The target was a DUF1801 domain-containing protein from Mucilaginibacter.

Target sequence: LSKPEPYQSCLLALRDIILRANPDICHVRKYQVPFFTYKDKKLGYLWLNGKKLMLGFCVDKKLQMEINPDVKPKDKYESIQIDPNADLPVEFILQKLQHYIGLIKKVQ

Starting binder sequence: DEEDDDDDAELAVFFLKMLVQALRKRRAKKKGKKDEDDYFLFFFDSDDDIIEMLREMLNELKDNEAYGGYRELVKEVIEEVEKEKKQ

A model of the two together, with the target as the first chain:
Amino acid sequence: LSKPEPYQSCLLALRDIILRANPDICHVRKYQVPFFTYKDKKLGYLWLNGKKLMLGFCVDKKLQMEINPDVKPKDKYESIQIDPNADLPVEFILQKLQHYIGLIKKVQ
Amino acid sequence: DEEDDDDDAELAVFFLKMLVQALRKRRAKKKGKKDEDDYFLFFFDSDDDIIEMLREMLNELKDNEAYGGYRELVKEVIEEVEKEKKQ
Repeated sequence: LSKPEPYQSCLLALRDIILRANPDICHVRKYQVPFFTYKDKKLGYLWLNGKKLMLGFCVDKKLQMEINPDVKPKDKYESIQIDPNADLPVEFILQKLQHYIGLIKKVQ
Repeated sequence: DEEDDDDDAELAVFFLKMLVQALRKRRAKKKGKKDEDDYFLFFFDSDDDIIEMLREMLNELKDNEAYGGYRELVKEVIEEVEKEKKQ
């Protein structure tokens, strides 16, 4: 089913932002939602929680402990809510992507 | 490899909880109760897509004591969705 507007347009814009952030990001379909990998490692996903549009990040506790052993890992998931009726927080999204890509790179 | 399987299983549990919540809201709406729409189901073109997601989850949930309850829940939800399709 098509998502109601403005969600469909916002999801497409977010997909473009994420894919353009790094050439090694791949889009896959997992659990019927847009899912993203960086060099075959789970990176994040787009989903809808009720009426809330969410950009979630896969938080690999093992990876975080290898990089920052003094920092206690929290949850497996971090989510930010995106307002589909407002300007997209592109710089914040890119900052989060760079953060999680950076974690993956440090273990590689 | 076992640690990667745990990550996949935990992600499956997360999305299973979201799907179950969305399906419960759908059932409540069909019974005429006031409930907010849950847009998660808009990612699915049909109930066949819901069943496909549930079968993917079943493959990723470990067949052990820690995930046995979740595996049984997935099987129950598949049966419920298939029953609703025939109505």

All structures and binding effects described here were predicted, not measured.

## Round 1

The binder's leucine 11 was changed to isoleucine, tyrosine 39 to tryptophan, phenylalanine 42 to tyrosine and phenylalanine 43 to arginine. Phe43, in a loop, had lain against the target's Leu11, Val33, Pro34, Trp47 and Leu48. The modelled interaction became much weaker, with no reliable pose. Placing a charge in this hydrophobic patch may have contributed.

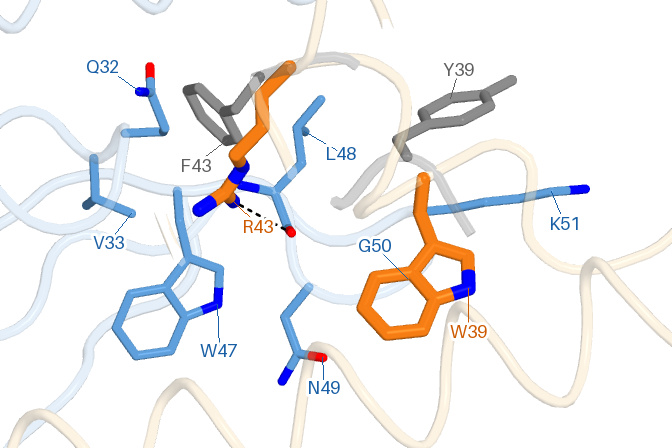
Arg43 and Trp39 near target Val33, Trp47 and Leu48, with old side chains gray, new ones orange and target residues blue. The close-ups each come from a single predicted structure, whose polar contacts are dashed; some don't hold up in repeat predictions, and the text doesn't count them.

## Round 2

Phenylalanine 14 went to methionine, aspartate 37 to glutamate, methionine 53 to leucine and glutamate 60 to leucine. Phe14 had touched target Tyr45, Trp47 and Tyr77, and Glu60 had paired with target Lys30. The modelled interaction was essentially unchanged, and the starting design was retained. Met14 kept both tyrosine contacts and Leu53 reached target Gln32, while a new salt bridge from binder Asp8 to Lys30 perhaps offset lost polar bonds.

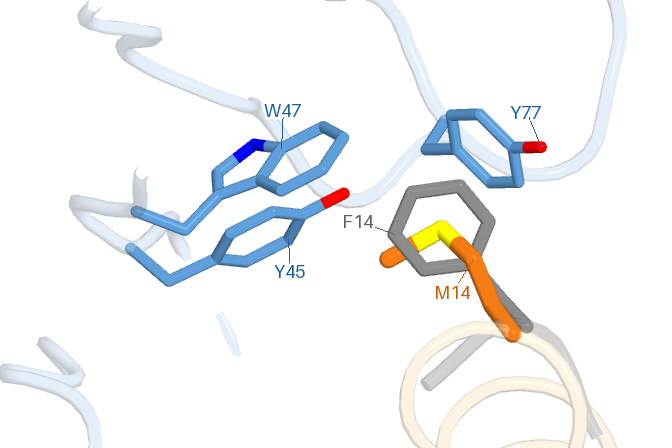
Phenylalanine 14 to methionine, beside target Tyr45, Trp47 and Tyr77.

## Round 3

The only mutation was phenylalanine 40 to aspartate, at a loop position that had grazed target Val33, Leu48 and Gly50. The modelled interaction strengthened, making this the best design so far. Asp40 made little contact, but binder Phe42 gained target Tyr7 and Leu11. Replacing an underused hydrophobic ring probably let the loop settle differently.

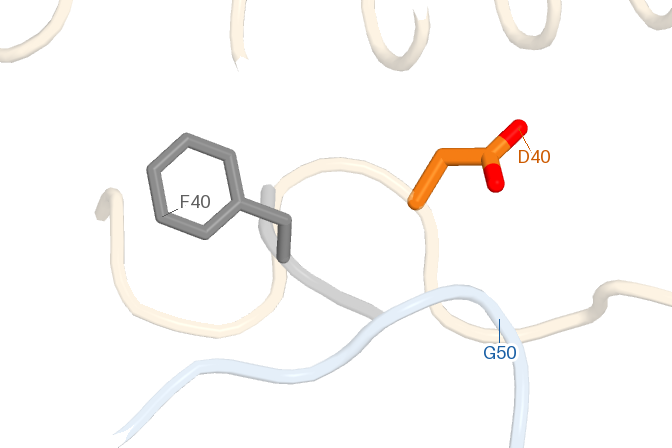
Phenylalanine 40 to aspartate near target Gly50, with the old binder superposed on the new pose.

## Round 4

This round changed phenylalanine 14 to tyrosine, phenylalanine 42 to leucine, methionine 53 to phenylalanine and glutamate 60 to lysine. Phe42 had covered target Lys3, Pro4, Tyr7, Leu11 and Leu48. A much weaker modelled interaction followed, without a dependable pose. Losing that ring and placing a positive charge near target Lys30 were both plausible causes.

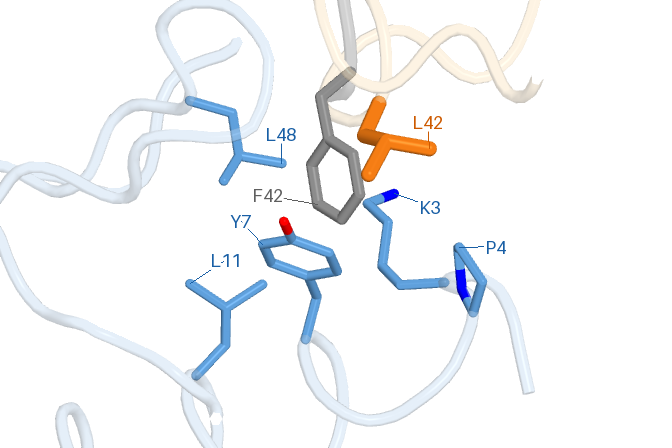
Phenylalanine 42 to leucine, among target Pro4, Tyr7, Leu11 and Leu48.

## Round 5

Methionine 53, which rested against target Tyr31 from the second helix, was mutated to tryptophan. The modelled interaction weakened sharply. Trp53 hydrogen-bonded to the Tyr31 backbone and touched target Gln32, but binder Phe43 lost target Val33 and binder Phe44 lost target Trp47. The bulky ring seemed to gain its contacts at the loop's expense.

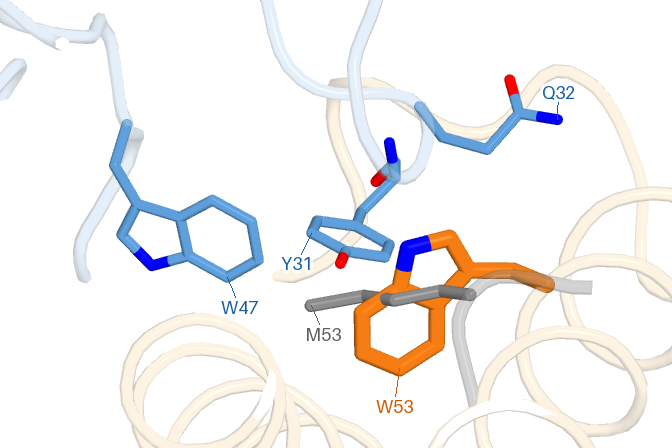
Methionine 53 to tryptophan, beside target Tyr31, Gln32 and Trp47.

## Round 6

Phenylalanine 14 was changed to tryptophan, methionine 18 to phenylalanine, phenylalanine 42 to leucine and glutamate 56 to lysine. Phe14 and Met18 had shared target Tyr45, and Glu56 had formed a salt bridge with target Lys30. The modelled interaction was far weaker, and no trustworthy pose emerged. Crowding along the first helix or the charge reversal could have been responsible.

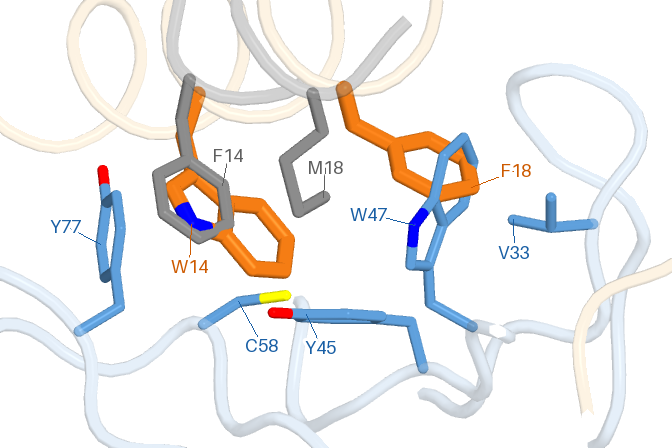
Trp14 and Phe18, superposed on the earlier pose, near target Tyr45, Trp47 and Tyr77.

## Round 7

Leucine 19, a first-helix residue that only brushed target Trp47, was shortened to alanine. This weakened the modelled interaction. Ala19 remained marginal, while binder Tyr39 lost target Tyr7, Leu48 and Lys51, suggesting that the leucine had helped support the loop.

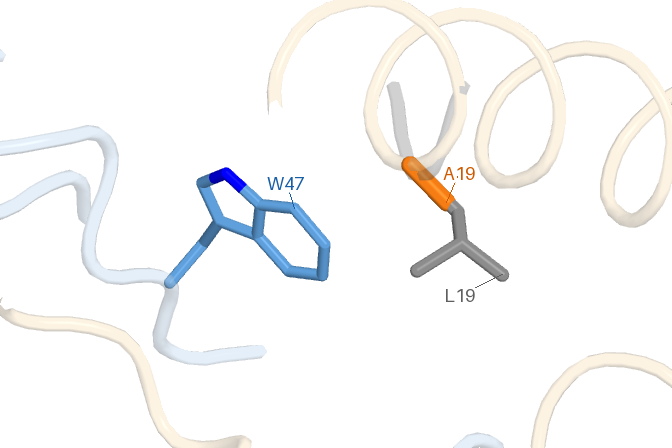
Leucine 19 to alanine, near target Trp47.

## Round 8

The mutations were alanine 12 to glycine, phenylalanine 14 to methionine, phenylalanine 42 to leucine and phenylalanine 43 to tyrosine. The two loop rings had together spanned the target from Pro4 and Tyr7 to Val33 and Trp47. The modelled interaction became much weaker and the pose uncertain. Met14 had been tolerated earlier, so suspicion fell on the loop changes and on glycine, which destabilizes helices.

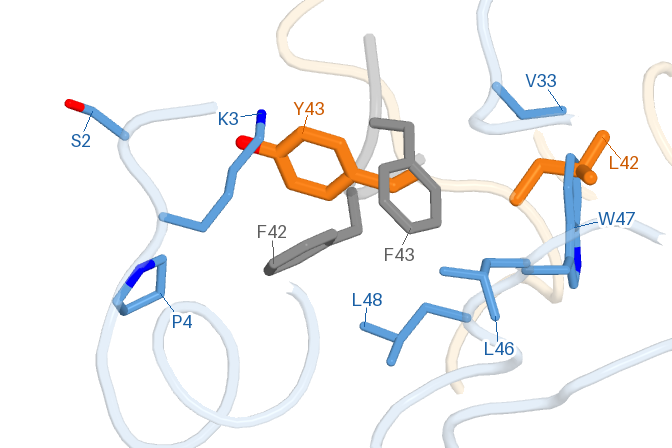
Tyr43 and Leu42, superposed on the earlier pose, near target Pro4, Val33 and Trp47.

## Round 9

Glutamate 10 went to lysine, alanine 22 to glycine, phenylalanine 42 to valine and glutamate 60 to lysine. The glutamates had paired with target Lys76 and Lys30, respectively. The outcome was a far weaker modelled interaction. Lys10 made no lasting contact, Lys60 faced a like charge and Val42 hardly reached the target, so both electrostatics and packing probably suffered.

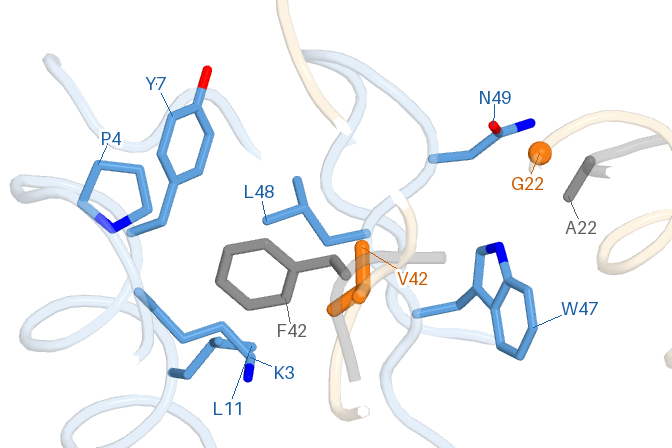
Val42 and Gly22, with target Pro4, Tyr7, Trp47 and Leu48.

## Round 10

Aspartate 8 was changed to leucine, tyrosine 39 to phenylalanine, phenylalanine 44 to tyrosine and glutamate 52 to aspartate. Asp8 had paired with target Lys42, and Phe44 had touched target Gln32 and Trp47. The modelled interaction weakened greatly, leaving no credible pose. The cause was unclear, although leucine could not replace the salt bridge.

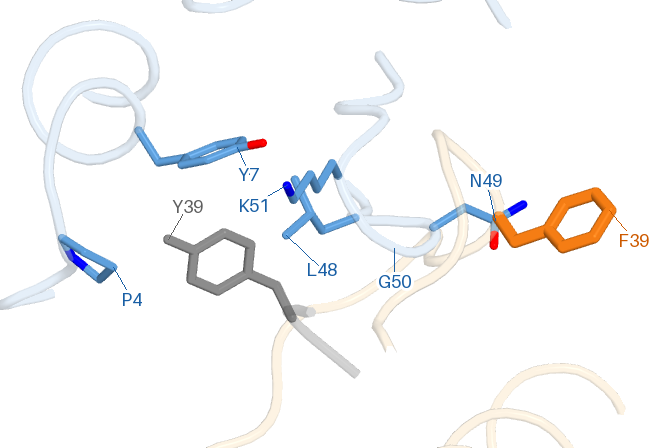
Tyrosine 39 to phenylalanine, superposed on the earlier pose, near target Pro4, Tyr7 and Lys51.

## Round 11

Here phenylalanine 14 went to glutamine, lysine 25 to tyrosine, aspartate 49 to asparagine and methionine 57 to phenylalanine. Phe14 had contacted target Tyr45 and Tyr77, and Met57 target Tyr31. The modelled interaction was much weaker, with the binder's placement unresolved. A polar amide may have been a poor partner for the two tyrosine rings.

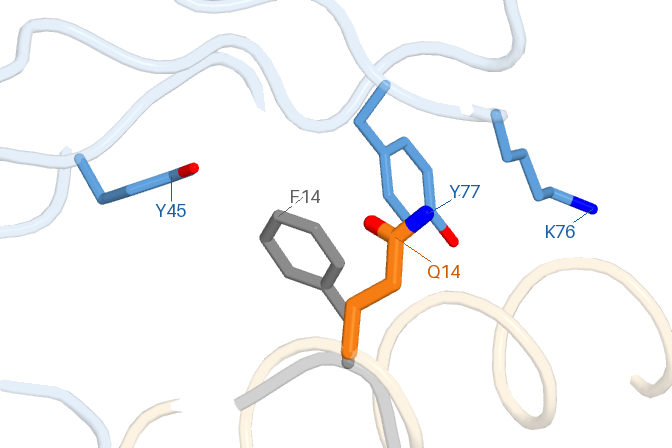
Phenylalanine 14 to glutamine, superposed on the earlier pose, near target Tyr45 and Tyr77.

## Round 12

Glutamate 10 was mutated to alanine, alanine 12 to valine, glutamate 36 to tyrosine and tyrosine 39 to valine. Glu10 had paired with target Lys76, and Tyr39 had touched target Pro4, Tyr7, Leu48 and Lys51. A weaker modelled interaction resulted. Val12 gained target Tyr31, but Val39 reached only target Gly50 and Lys51, and Tyr36 found no partner. The missing salt bridge was one likely cost.

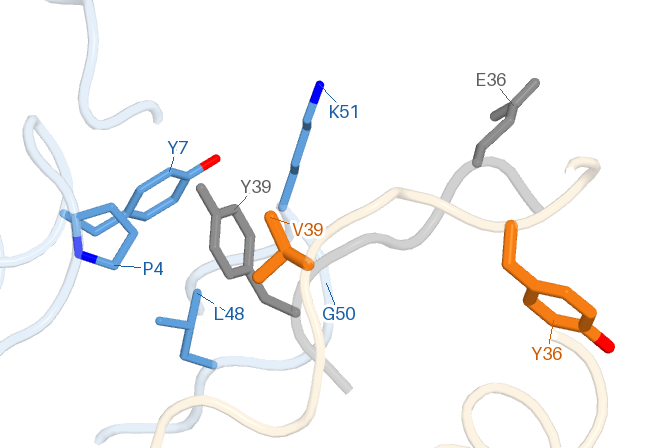
Val39 and Tyr36, with target Tyr7, Gly50 and Lys51.

## Round 13

Phenylalanine 14 was changed to leucine, phenylalanine 42 to tyrosine, glutamate 52 to arginine and glutamate 60 to aspartate. Phe42 had lain across the target's N-terminal region, and Glu52 had hydrogen-bonded to target Gln32. The modelled interaction grew stronger, and all four were carried forward. Leu14 kept target Tyr45 and Tyr77, Asp60 kept its bonds to target Lys30 and Tyr31, and Tyr42 shifted toward target Asn49. Arg52 made little contact, and the contacts did not clearly explain the gain.

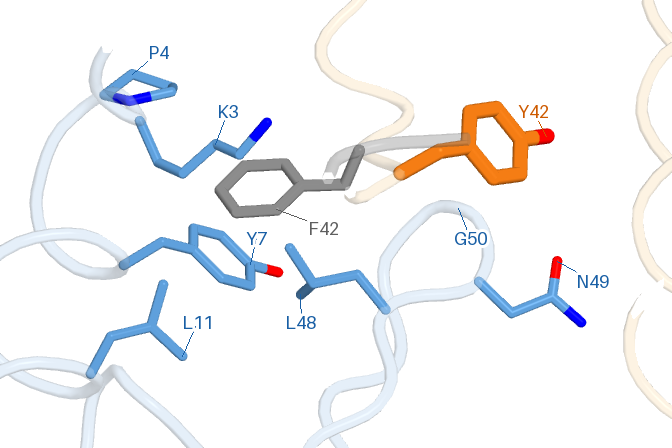
Phenylalanine 42 to tyrosine, near target Lys3, Tyr7 and Asn49.

## Round 14

Leucine 11 went to glutamine, lysine 25 to phenylalanine, aspartate 40 to asparagine and arginine 52 to glutamate. Binder Leu11 had sat against target Phe35, Lys42 and Cys58, and Asp40 had paired with target Lys51. The modelled interaction turned far weaker, with no convincing pose. Making a hydrophobic contact polar and removing the loop's salt bridge may both have mattered.

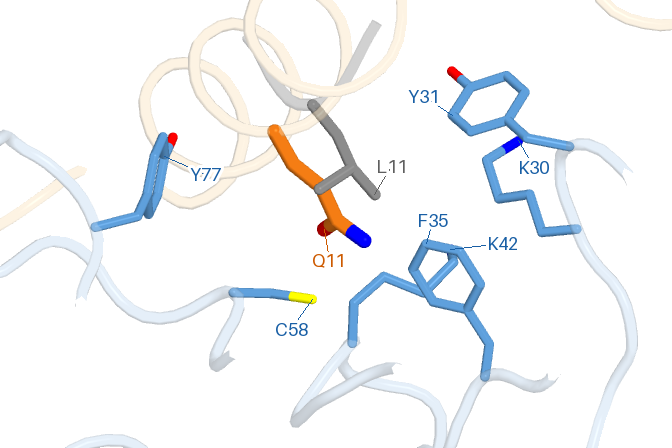
Leucine 11 to glutamine, superposed on the earlier pose, near target Phe35, Lys42 and Cys58.

## Round 15

The mutations were leucine 14 to isoleucine, alanine 22 to methionine, phenylalanine 43 to leucine and aspartate 49 to tyrosine. Phe43 had occupied the patch around target Val33, Pro34 and Trp47. The modelled interaction weakened severely, and the pose could not be trusted. As with arginine and tyrosine, leucine possibly fitted this site less well than phenylalanine, though none was tested alone.

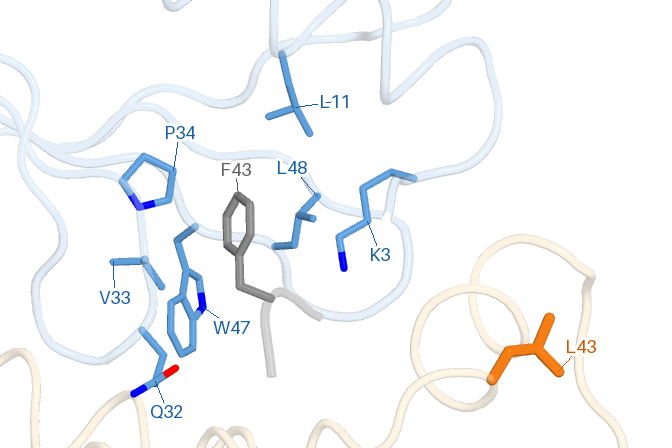
Phenylalanine 43 to leucine, superposed on the earlier pose, near target Val33, Pro34 and Trp47.

## Round 16

Alanine 12 was changed to valine, alanine 22 to arginine, aspartate 49 to histidine and glutamate 56 to alanine. Glu56 had bonded to target Lys30 and the Tyr31 backbone, whereas the others were peripheral. The modelled interaction came out much weaker. Ala56 still touched Tyr31 but lost both polar bonds, and the loop loosened at target Gly50, which together probably outweighed Val12's added contact with Tyr31.

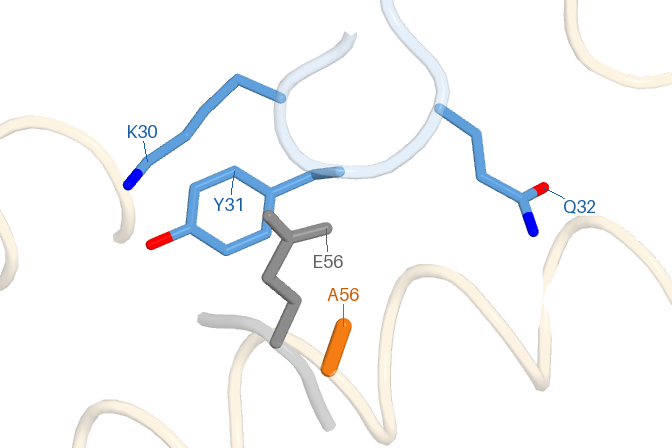
Glutamate 56 to alanine, beside target Lys30, Tyr31 and Gln32.

## Round 17

Glutamate 10 went to aspartate, glutamine 21 to arginine, tyrosine 39 to glycine and aspartate 45 to lysine. Glu10 and Asp45 had paired with target Lys76 and Lys3, while Tyr39 by now only skimmed the target. The modelled interaction became stronger, and these mutations were kept. Asp10 retained its salt bridge and added target Ile67, Tyr77 and the Asn68 backbone. Gly39 formed a backbone hydrogen bond with target Gly50, perhaps through added flexibility. Arg21 and Lys45 made no stable contact.

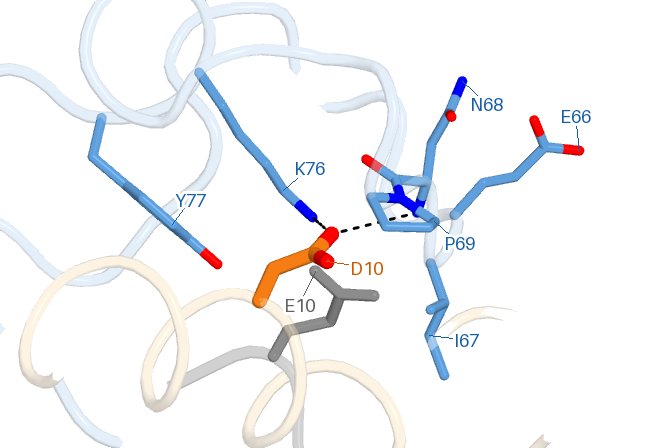
Glutamate 10 to aspartate, near target Ile67, Asn68, Lys76 and Tyr77.

## Final design

The best design combined the mutations of rounds 3, 13 and 17. It had a confidently predicted interface and a far stronger modelled interaction than the start.

Final binder sequence: DEEDDDDDADLAVLFLKMLVRALRKRRAKKKGKKDEDDGDLYFFKSDDDIIRMLREMLNDLKDNEAYGGYRELVKEVIEEVEKEKKQ

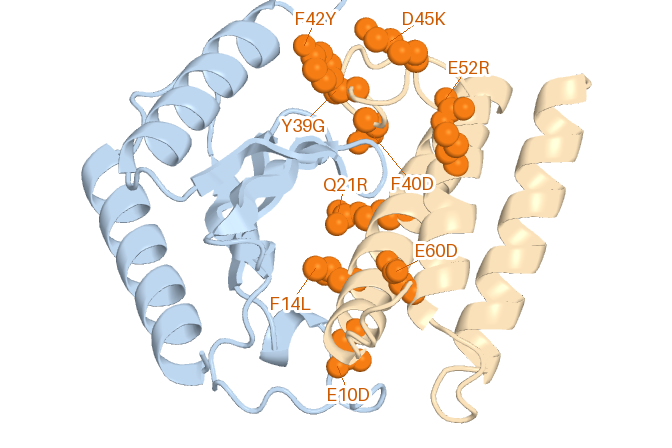
The final complex, with the target pale blue, the binder pale orange and side chains differing from the start as orange spheres.

The predictions favored a hydrophobic center, although most evidence came from combined mutations. Binder Leu11, Leu14, Phe15 and Met18 covered target Phe35, Tyr45, Trp47 and Tyr77, with Leu19 apparently supporting the loop. That loop did best with an aromatic ring at 42 near target Tyr7, phenylalanine at 43 near target Val33 and Trp47, and Gly39 and Asp40 beside target Gly50. Methionine suited binder positions 53 and 57, against target Tyr31.

Around this center, the predictions favored acidic binder residues facing target lysines: 8 for Lys42, 10 for Lys76, and 56 and 60 for Lys30. They argued against lysine at 10, 56 or 60, glutamine at 11 or 14, aliphatic side chains at 42, any tested replacement of Phe43, and bulky rings at 53.